The target is a bacterial addiction module antidote protein of the HigA family.

Target sequence: MPRLRTHPGEVLAEEFMKPLELSARALGEALGVPGNRLTDIIRQRRDVSADTAIRLGRYFGTDPRFWLNLQAAYDLSQAENAHDYSVLPTRDNRAA

Starting minibinder sequence: SEEEEAKEFERLLNEMSREEAIEFLRFIKEKEPELVEFLMKNKEFVAILEGKSSASEADVKKFIRLLSYQNPDEILELLREFKQ

A model of the two together, with the target as the first chain:
């Protein structure tokens, strides 16, 4: 089975919020977004959007692509665990 | 297995002192500089690499975890090489 990648909400909660004792409400106020957006991300019910990634990057001093790449890796890992895509042929200009 | 690799990563990381963790970050930057590019605008990370930071062991190890979340297989391989 392919590696299930870590949801960006877990990274946000464990590596950023817990060490700073920062609640979802406080972070939402700091980012100018509703606190339930962050709660849903932390609970892995909501994707990190580009808007959220930019706000997180500015607040925490990381490239916004950090968050978007985590989201993409998680999404791909979920899909690959649910389906076998190796049955789809790659287009080949020499194929018979 | 993924579970065994995750346990190996955590074991190896937990064994590191603060100084060892800093040296590992420098090792990653030297060996695979593209892996750390997303952190090069982070002032704390750069200060750690330059030996100018008072960051705690936990804060240094946080950066190793961030690198691993982005590139888990690559970072584990580098960690194995570093510990040899």
């Amino acid at each position: 089975m392919p590696r299930l990648r870590t949801h960006p909400g877990e990274v946000l909660a464990e590596e950023f919020m817990k060490p700073l004792e920062l609640s979802a409400r406080a972070l939402g106020e700091a980012l100018g977004v509703p606190g339930n957006r962050l709660t849903d991300i932390i609970r892995q019910r909501r994707d990190v959007s580009a808007d959220t990634a930019i706000r997180l990057g500015r607040y925490f001093g990381t490239d916004p692509r950090f968050w978007l790449n985590l989201q993409a890796a998680y999404d791909l890992s979920q899909a690959e665990n649910a389906h076998d895509y190796s049955v789809l042929p790659t287009r080949d200009n020499r194929a018979a | 297995s993924e579970e065994e690799e995750a346990k190996e990563f955590e074991r190896l990381l937990n064994e590191m002192s603060r100084e060892e963790a800093i040296e590992f970050l420098r090792f990653i930057k030297e060996k695979e500089p593209e892996l750390v590019e997303f952190l090069m605008k982070n002032k704390e990370f750069v200060a750690i690499l330059e030996g100018k930071s008072s960051a705690s062991e936990a804060d240094v190890k946080k950066f190793i975890r961030l690198l691993s979340y982005q590139n888990p297989d690559e970072i584990l391989e580098l960690l194995r090489e570093f510990k040899q």

All structures and binding outcomes described here are predictions from models of the complex, not measurements.

The first mutant substitutes R to Q at position 65, in binder helix 5, where the arginine rests against target E15. Incorporating this substitution is predicted to reduce affinity. The glutamine still touches E15, so the loss probably reflects the removal of a positive charge beside an acidic side chain. The starting design is retained.

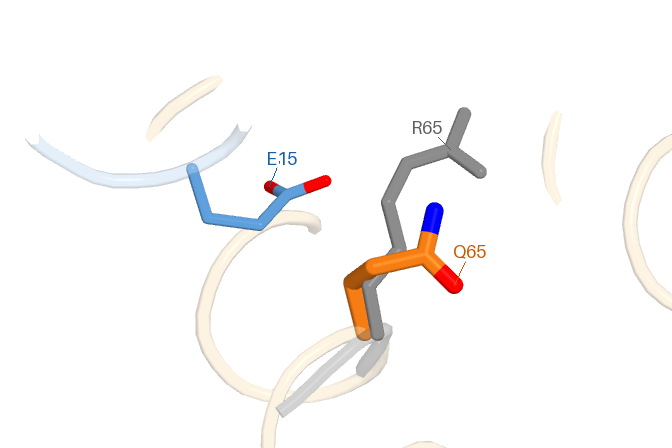
R to Q at position 65 beside target E15, with the old side chain in gray, the new one in orange and the target in blue. The close-ups each come from a single predicted structure, whose polar contacts are dashed; the text goes by what most predictions agree on, which may be fewer bonds.

The next mutant combines E to R at position 2 with Y to I at position 69. Binder E2 hydrogen-bonds to the backbone of target R3 and L4, while Y69 lies against target T6, V11 and E15 and hydrogen-bonds to E15 and R5. Following these substitutions, the binder is expected to bind much more weakly. The model cannot place it reliably, so its contacts offer no explanation, and neither substitution can be blamed alone.

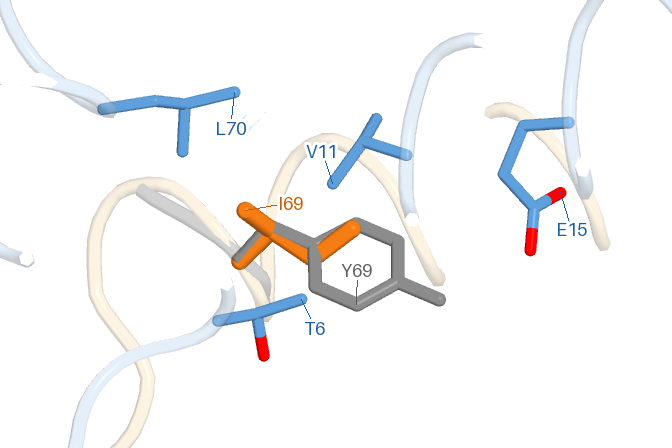
Y to I at position 69, overlaid on the earlier pose, with target T6, V11, E15 and L70.

Q to F at position 70 is paired with P to R at position 72. Binder Q70 touches target F66 and hydrogen-bonds to its backbone, and P72 sits against target R3 and R5. In the prediction, this mutant looks like a worse binder than the best design so far. Its bound position is uncertain, leaving the cause unresolved between the two substitutions.

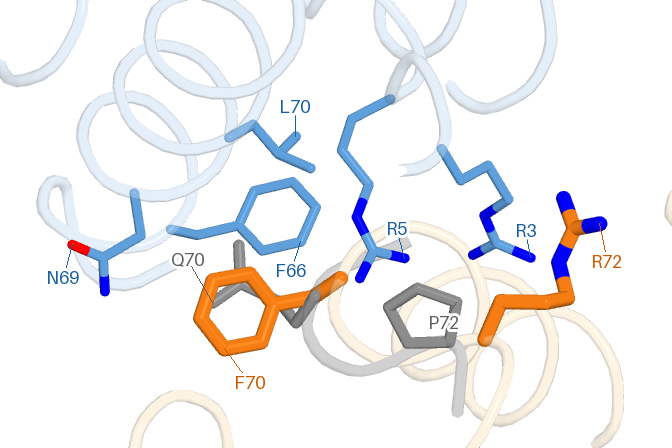
Q to F at position 70 and P to R at position 72, with target R3, R5, F66, N69 and L70.

E to D at position 5 shortens a helix 1 side chain that forms a salt bridge with target R3. Predicted affinity stays about level with the best design so far. The aspartate only grazes R3, which suggests that this particular bridge contributes little. E5 is kept.

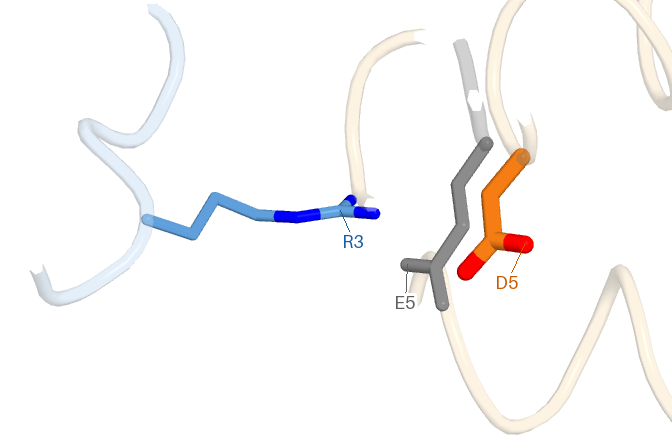
E to D at position 5, with target R3.

Q to L at position 70 replaces the amide that hydrogen-bonds to the backbone of target F66. Incorporating the leucine is predicted to boost affinity. It preserves the hydrogen bond from its own backbone to target R5 and settles against target N69 and L70. A nonpolar side chain seems to suit this partly hydrophobic patch well enough to outweigh the lost bond. The substitution is carried forward.

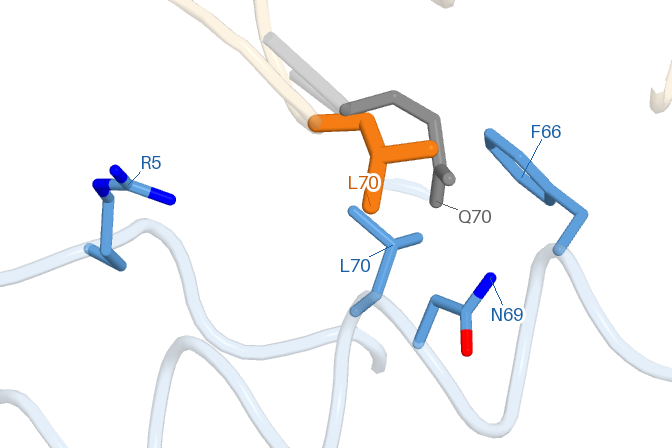
Q to L at position 70, with target R5, F66, N69 and L70.

K to M at position 62 removes the charge from a helix 5 residue that leans on target E15. Following the substitution, the binder is expected to bind about as strongly as before. The methionine hardly reaches E15, so the lysine's contact appears to be peripheral. K62 remains.

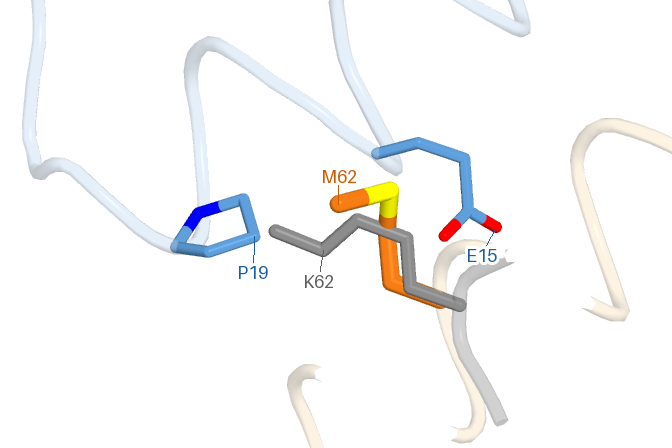
K to M at position 62, with target E15 and P19.

L to R at position 70 exchanges the leucine lying against target N69 and L70 for a long, charged residue. As modelled, this mutant looks like a far worse binder than the best design so far. The arginine touches target F66 and N69, but loses both the contact with target L70 and the backbone hydrogen bond to R5. Partly burying a charge among nonpolar residues is probably costly, and the leucine stays.

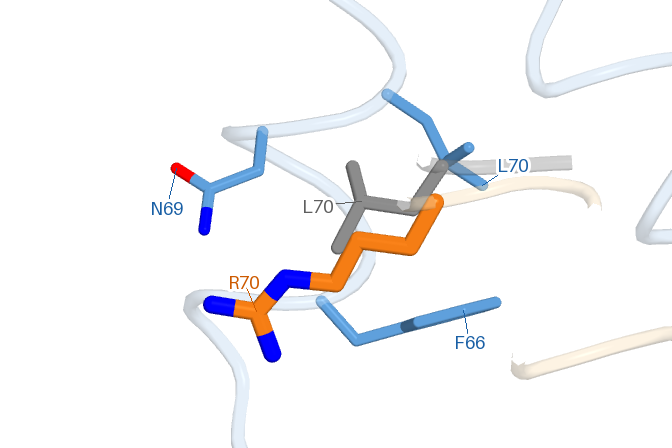
L to R at position 70, with target F66, N69 and L70.

R to G at position 65 removes the side chain that rests on target E15. Predicted affinity is greatly diminished versus the best design so far. No reliable pose emerges, so any explanation is tentative. Glycine offers E15 neither charge nor side-chain packing, and its flexibility may also loosen helix 5, which carries several interface residues.

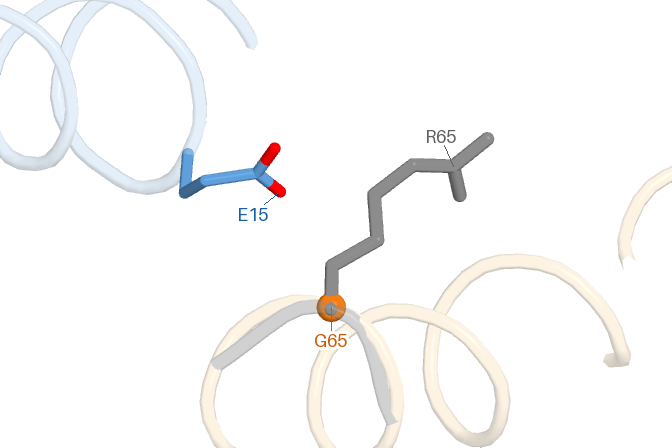
R to G at position 65, overlaid on the earlier pose, with target E15.

In helix 1, E to Y at position 2 accompanies A to D at position 6. In the best design so far, E2 touches target R3 and A6 makes no consistent contact. Incorporating both substitutions is predicted to boost affinity. Y2 lies against target P2 and R3, and D6 forms a salt bridge with R3. Aromatic packing, charge pairing or both could be responsible, as this mutant does not separate them. Both are carried forward.

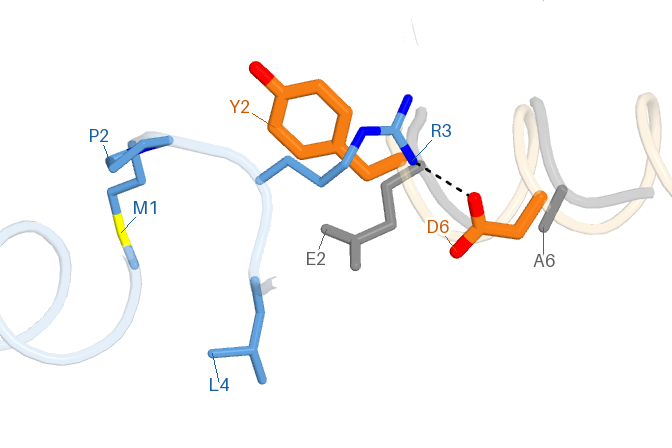
E to Y at position 2 and A to D at position 6, with target M1, P2, R3 and L4.

E to K at position 10 reverses the charge of a helix 1 residue that has no persistent contact with the target. Following this substitution, the binder is expected to bind more strongly. K10 also stays clear of the target, although elsewhere binder K62 gains a hydrogen bond to the backbone of target E15, and binder R65 gains a salt bridge with E15. Local contacts do not explain the gain, which may be an indirect electrostatic effect. K10 is adopted.

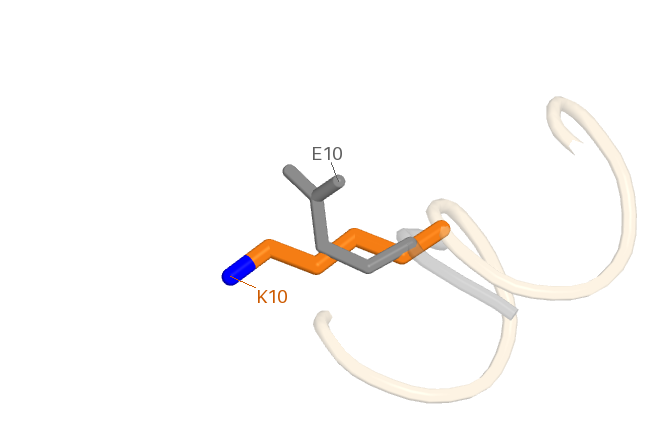
E to K at position 10, with no target residue near enough to be drawn.

L to V at position 66 is combined with P to Q at position 72. Binder L66 fits against target E15, F16 and F66, and P72 against target R3 and R5. In the model, this mutant looks like a much worse binder than the best design so far. V66 no longer reaches E15, while Q72 hydrogen-bonds to R3 but leaves R5. The hydrogen bonds from binder K62 to E15 and from binder L70 to R5 also disappear. The shorter valine, the loss of proline's rigidity or both may disturb the fit.

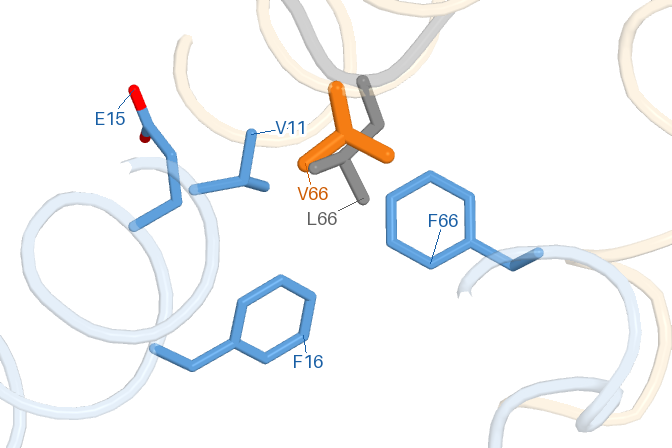
L to V at position 66, with target V11, E15, F16 and F66.

Y to I at position 69, now made alone, replaces the ring that covers target T6, V11 and E15 and hydrogen-bonds to E15. Computed affinity falls far below that of the best design so far. The isoleucine keeps only the contact with V11, and a new backbone hydrogen bond between binder F38 and target D63 does not compensate. The site probably needs tyrosine's reach and its hydroxyl group.

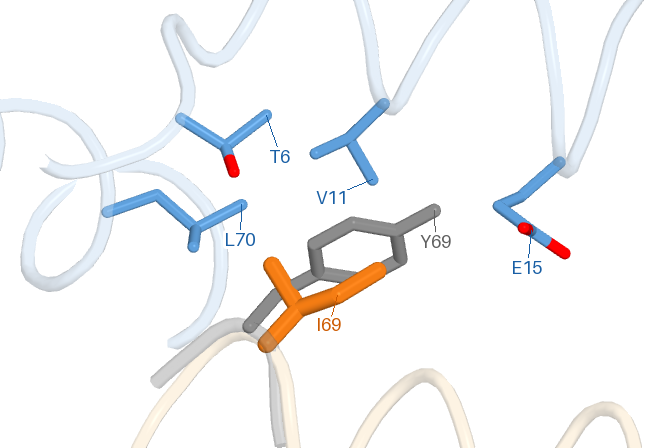
Y to I at position 69, with target T6, V11, E15 and L70.

D to Q at position 6 puts a neutral amide in place of the carboxylate paired with target R3. Incorporating it is predicted to reduce affinity. The glutamine makes no lasting contact with the target. Because binder Y2 is unchanged, this result supports a contribution from the D6 salt bridge itself, and D6 stays.

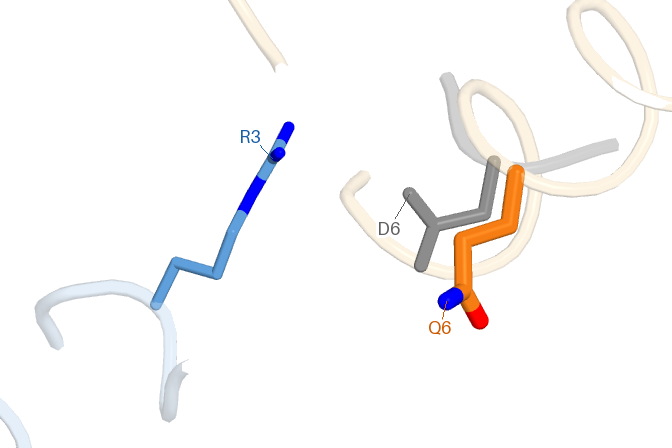
D to Q at position 6, with target R3.

R to N at position 65 replaces an arginine that now both touches target E15 and forms a salt bridge with it. Following the substitution, the binder is expected to bind more weakly. The asparagine still contacts E15, but the bridge is gone, as is the hydrogen bond from binder K62. Together with the glutamine and glycine mutants, this points to a preference for a long, positively charged side chain.

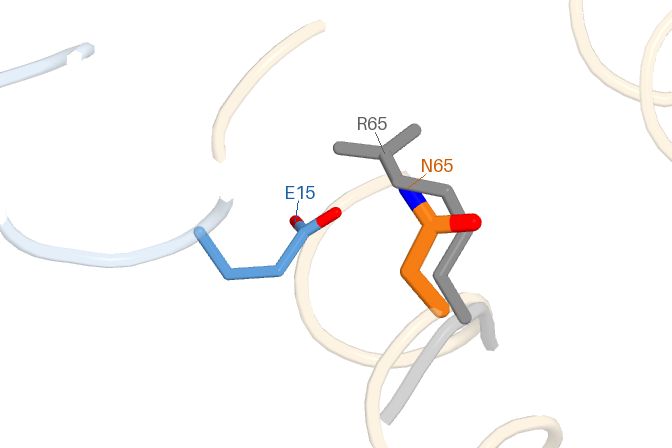
R to N at position 65, with target E15.

F to L at position 38 changes a helix 3 residue whose ring meets target F66. As modelled, this mutant looks like a better binder than the best design so far. L38 contacts target D63, R65 and F66 and forms a backbone-to-backbone hydrogen bond with D63, while binder L39 now reaches F66. In exchange, binder K62 loses its hydrogen bond to E15 and its contact with F16, and binder L70 leaves target N69. The smaller side chain may let helix 3 sit closer to the target. L38 is carried forward.

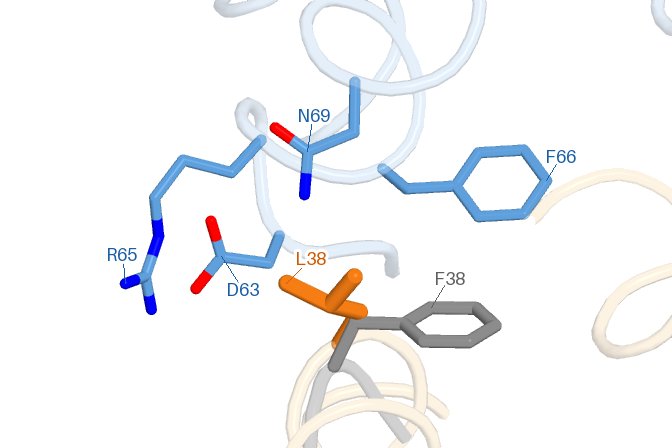
F to L at position 38, with target D63, R65, F66 and N69.

K to T at position 41 alters a binder loop residue that forms a salt bridge with target D63. Predicted affinity is essentially retained from the best design so far. The threonine hydrogen-bonds to the backbone of target G61 and D63, apparently trading one polar interaction for others of similar value. K41 is kept.

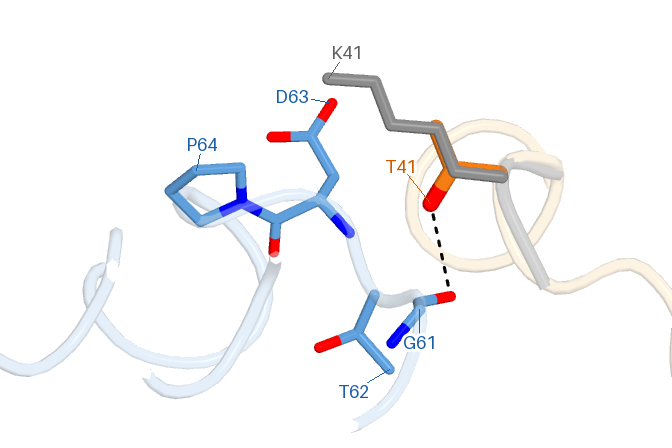
K to T at position 41, with target G61, T62, D63 and P64.

K to Y at position 41 is paired with D to W at position 73, replacing residues that form salt bridges with target D63 and R3, respectively. Incorporating the pair is predicted to reduce affinity. Y41 rests against D63, W73 finds no stable partner, and the contacts of binder Y2 with target P2 and binder L39 with target F66 are lost. Bulky aromatics seem a poor exchange for these charge pairs, although the share of each substitution is unknown. Neither is adopted.

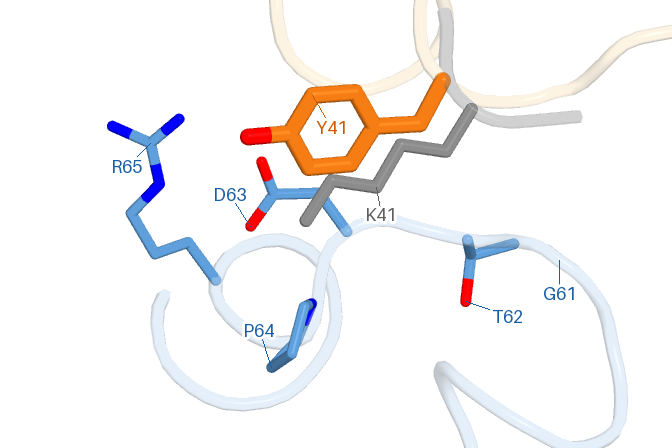
K to Y at position 41, with target G61, T62, D63, P64 and R65.

The best design overall carries E to Y at position 2, A to D at position 6, E to K at position 10, F to L at position 38 and Q to L at position 70. It is predicted to bind far better than the starting design, and its interface is modelled with confidence.

Final sequence: SYEEEDKEFKRLLNEMSREEAIEFLRFIKEKEPELVELLMKNKEFVAILEGKSSASEADVKKFIRLLSYLNPDEILELLREFKQ

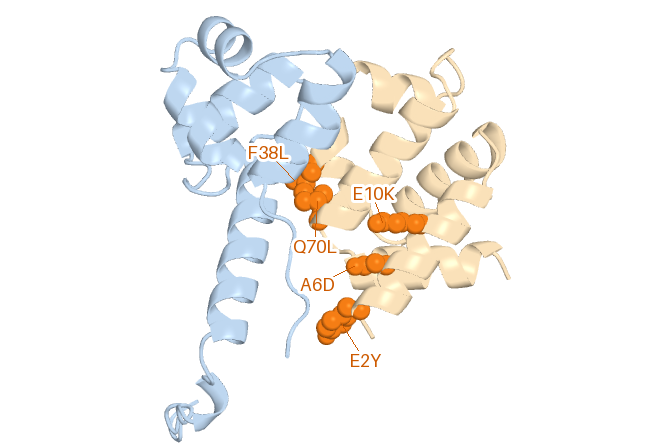
The whole final complex, with the target in pale blue, the binder in pale orange and the side chains that differ from the start as orange spheres.

The predictions favor a binder whose helix 5 carries the center of the interface. This means a tyrosine at position 69 spanning target T6, V11 and E15, a leucine at position 70 against target F66 and L70, and an arginine at position 65 paired with target E15. Binder L66 and P72 are also worth preserving, although neither is tested alone. On helix 3, leucine is preferred to phenylalanine at position 38, beside target D63, R65 and F66. At the target's N-terminus, R3 is met by acidic binder residues at positions 5, 6 and 73, with the clearest evidence for D6. Binder Y2 adds packing there of unknown individual value, and K10 is favored without touching the target.

Positions 5, 41 and 62 tolerate aspartate, threonine and methionine, respectively, with little predicted change. The predictions disfavor a neutral residue at position 65, especially glycine, as well as isoleucine at position 69, arginine at position 70, loss of the acid at position 6, and the joint replacement of the charges at positions 41 and 73 with aromatics.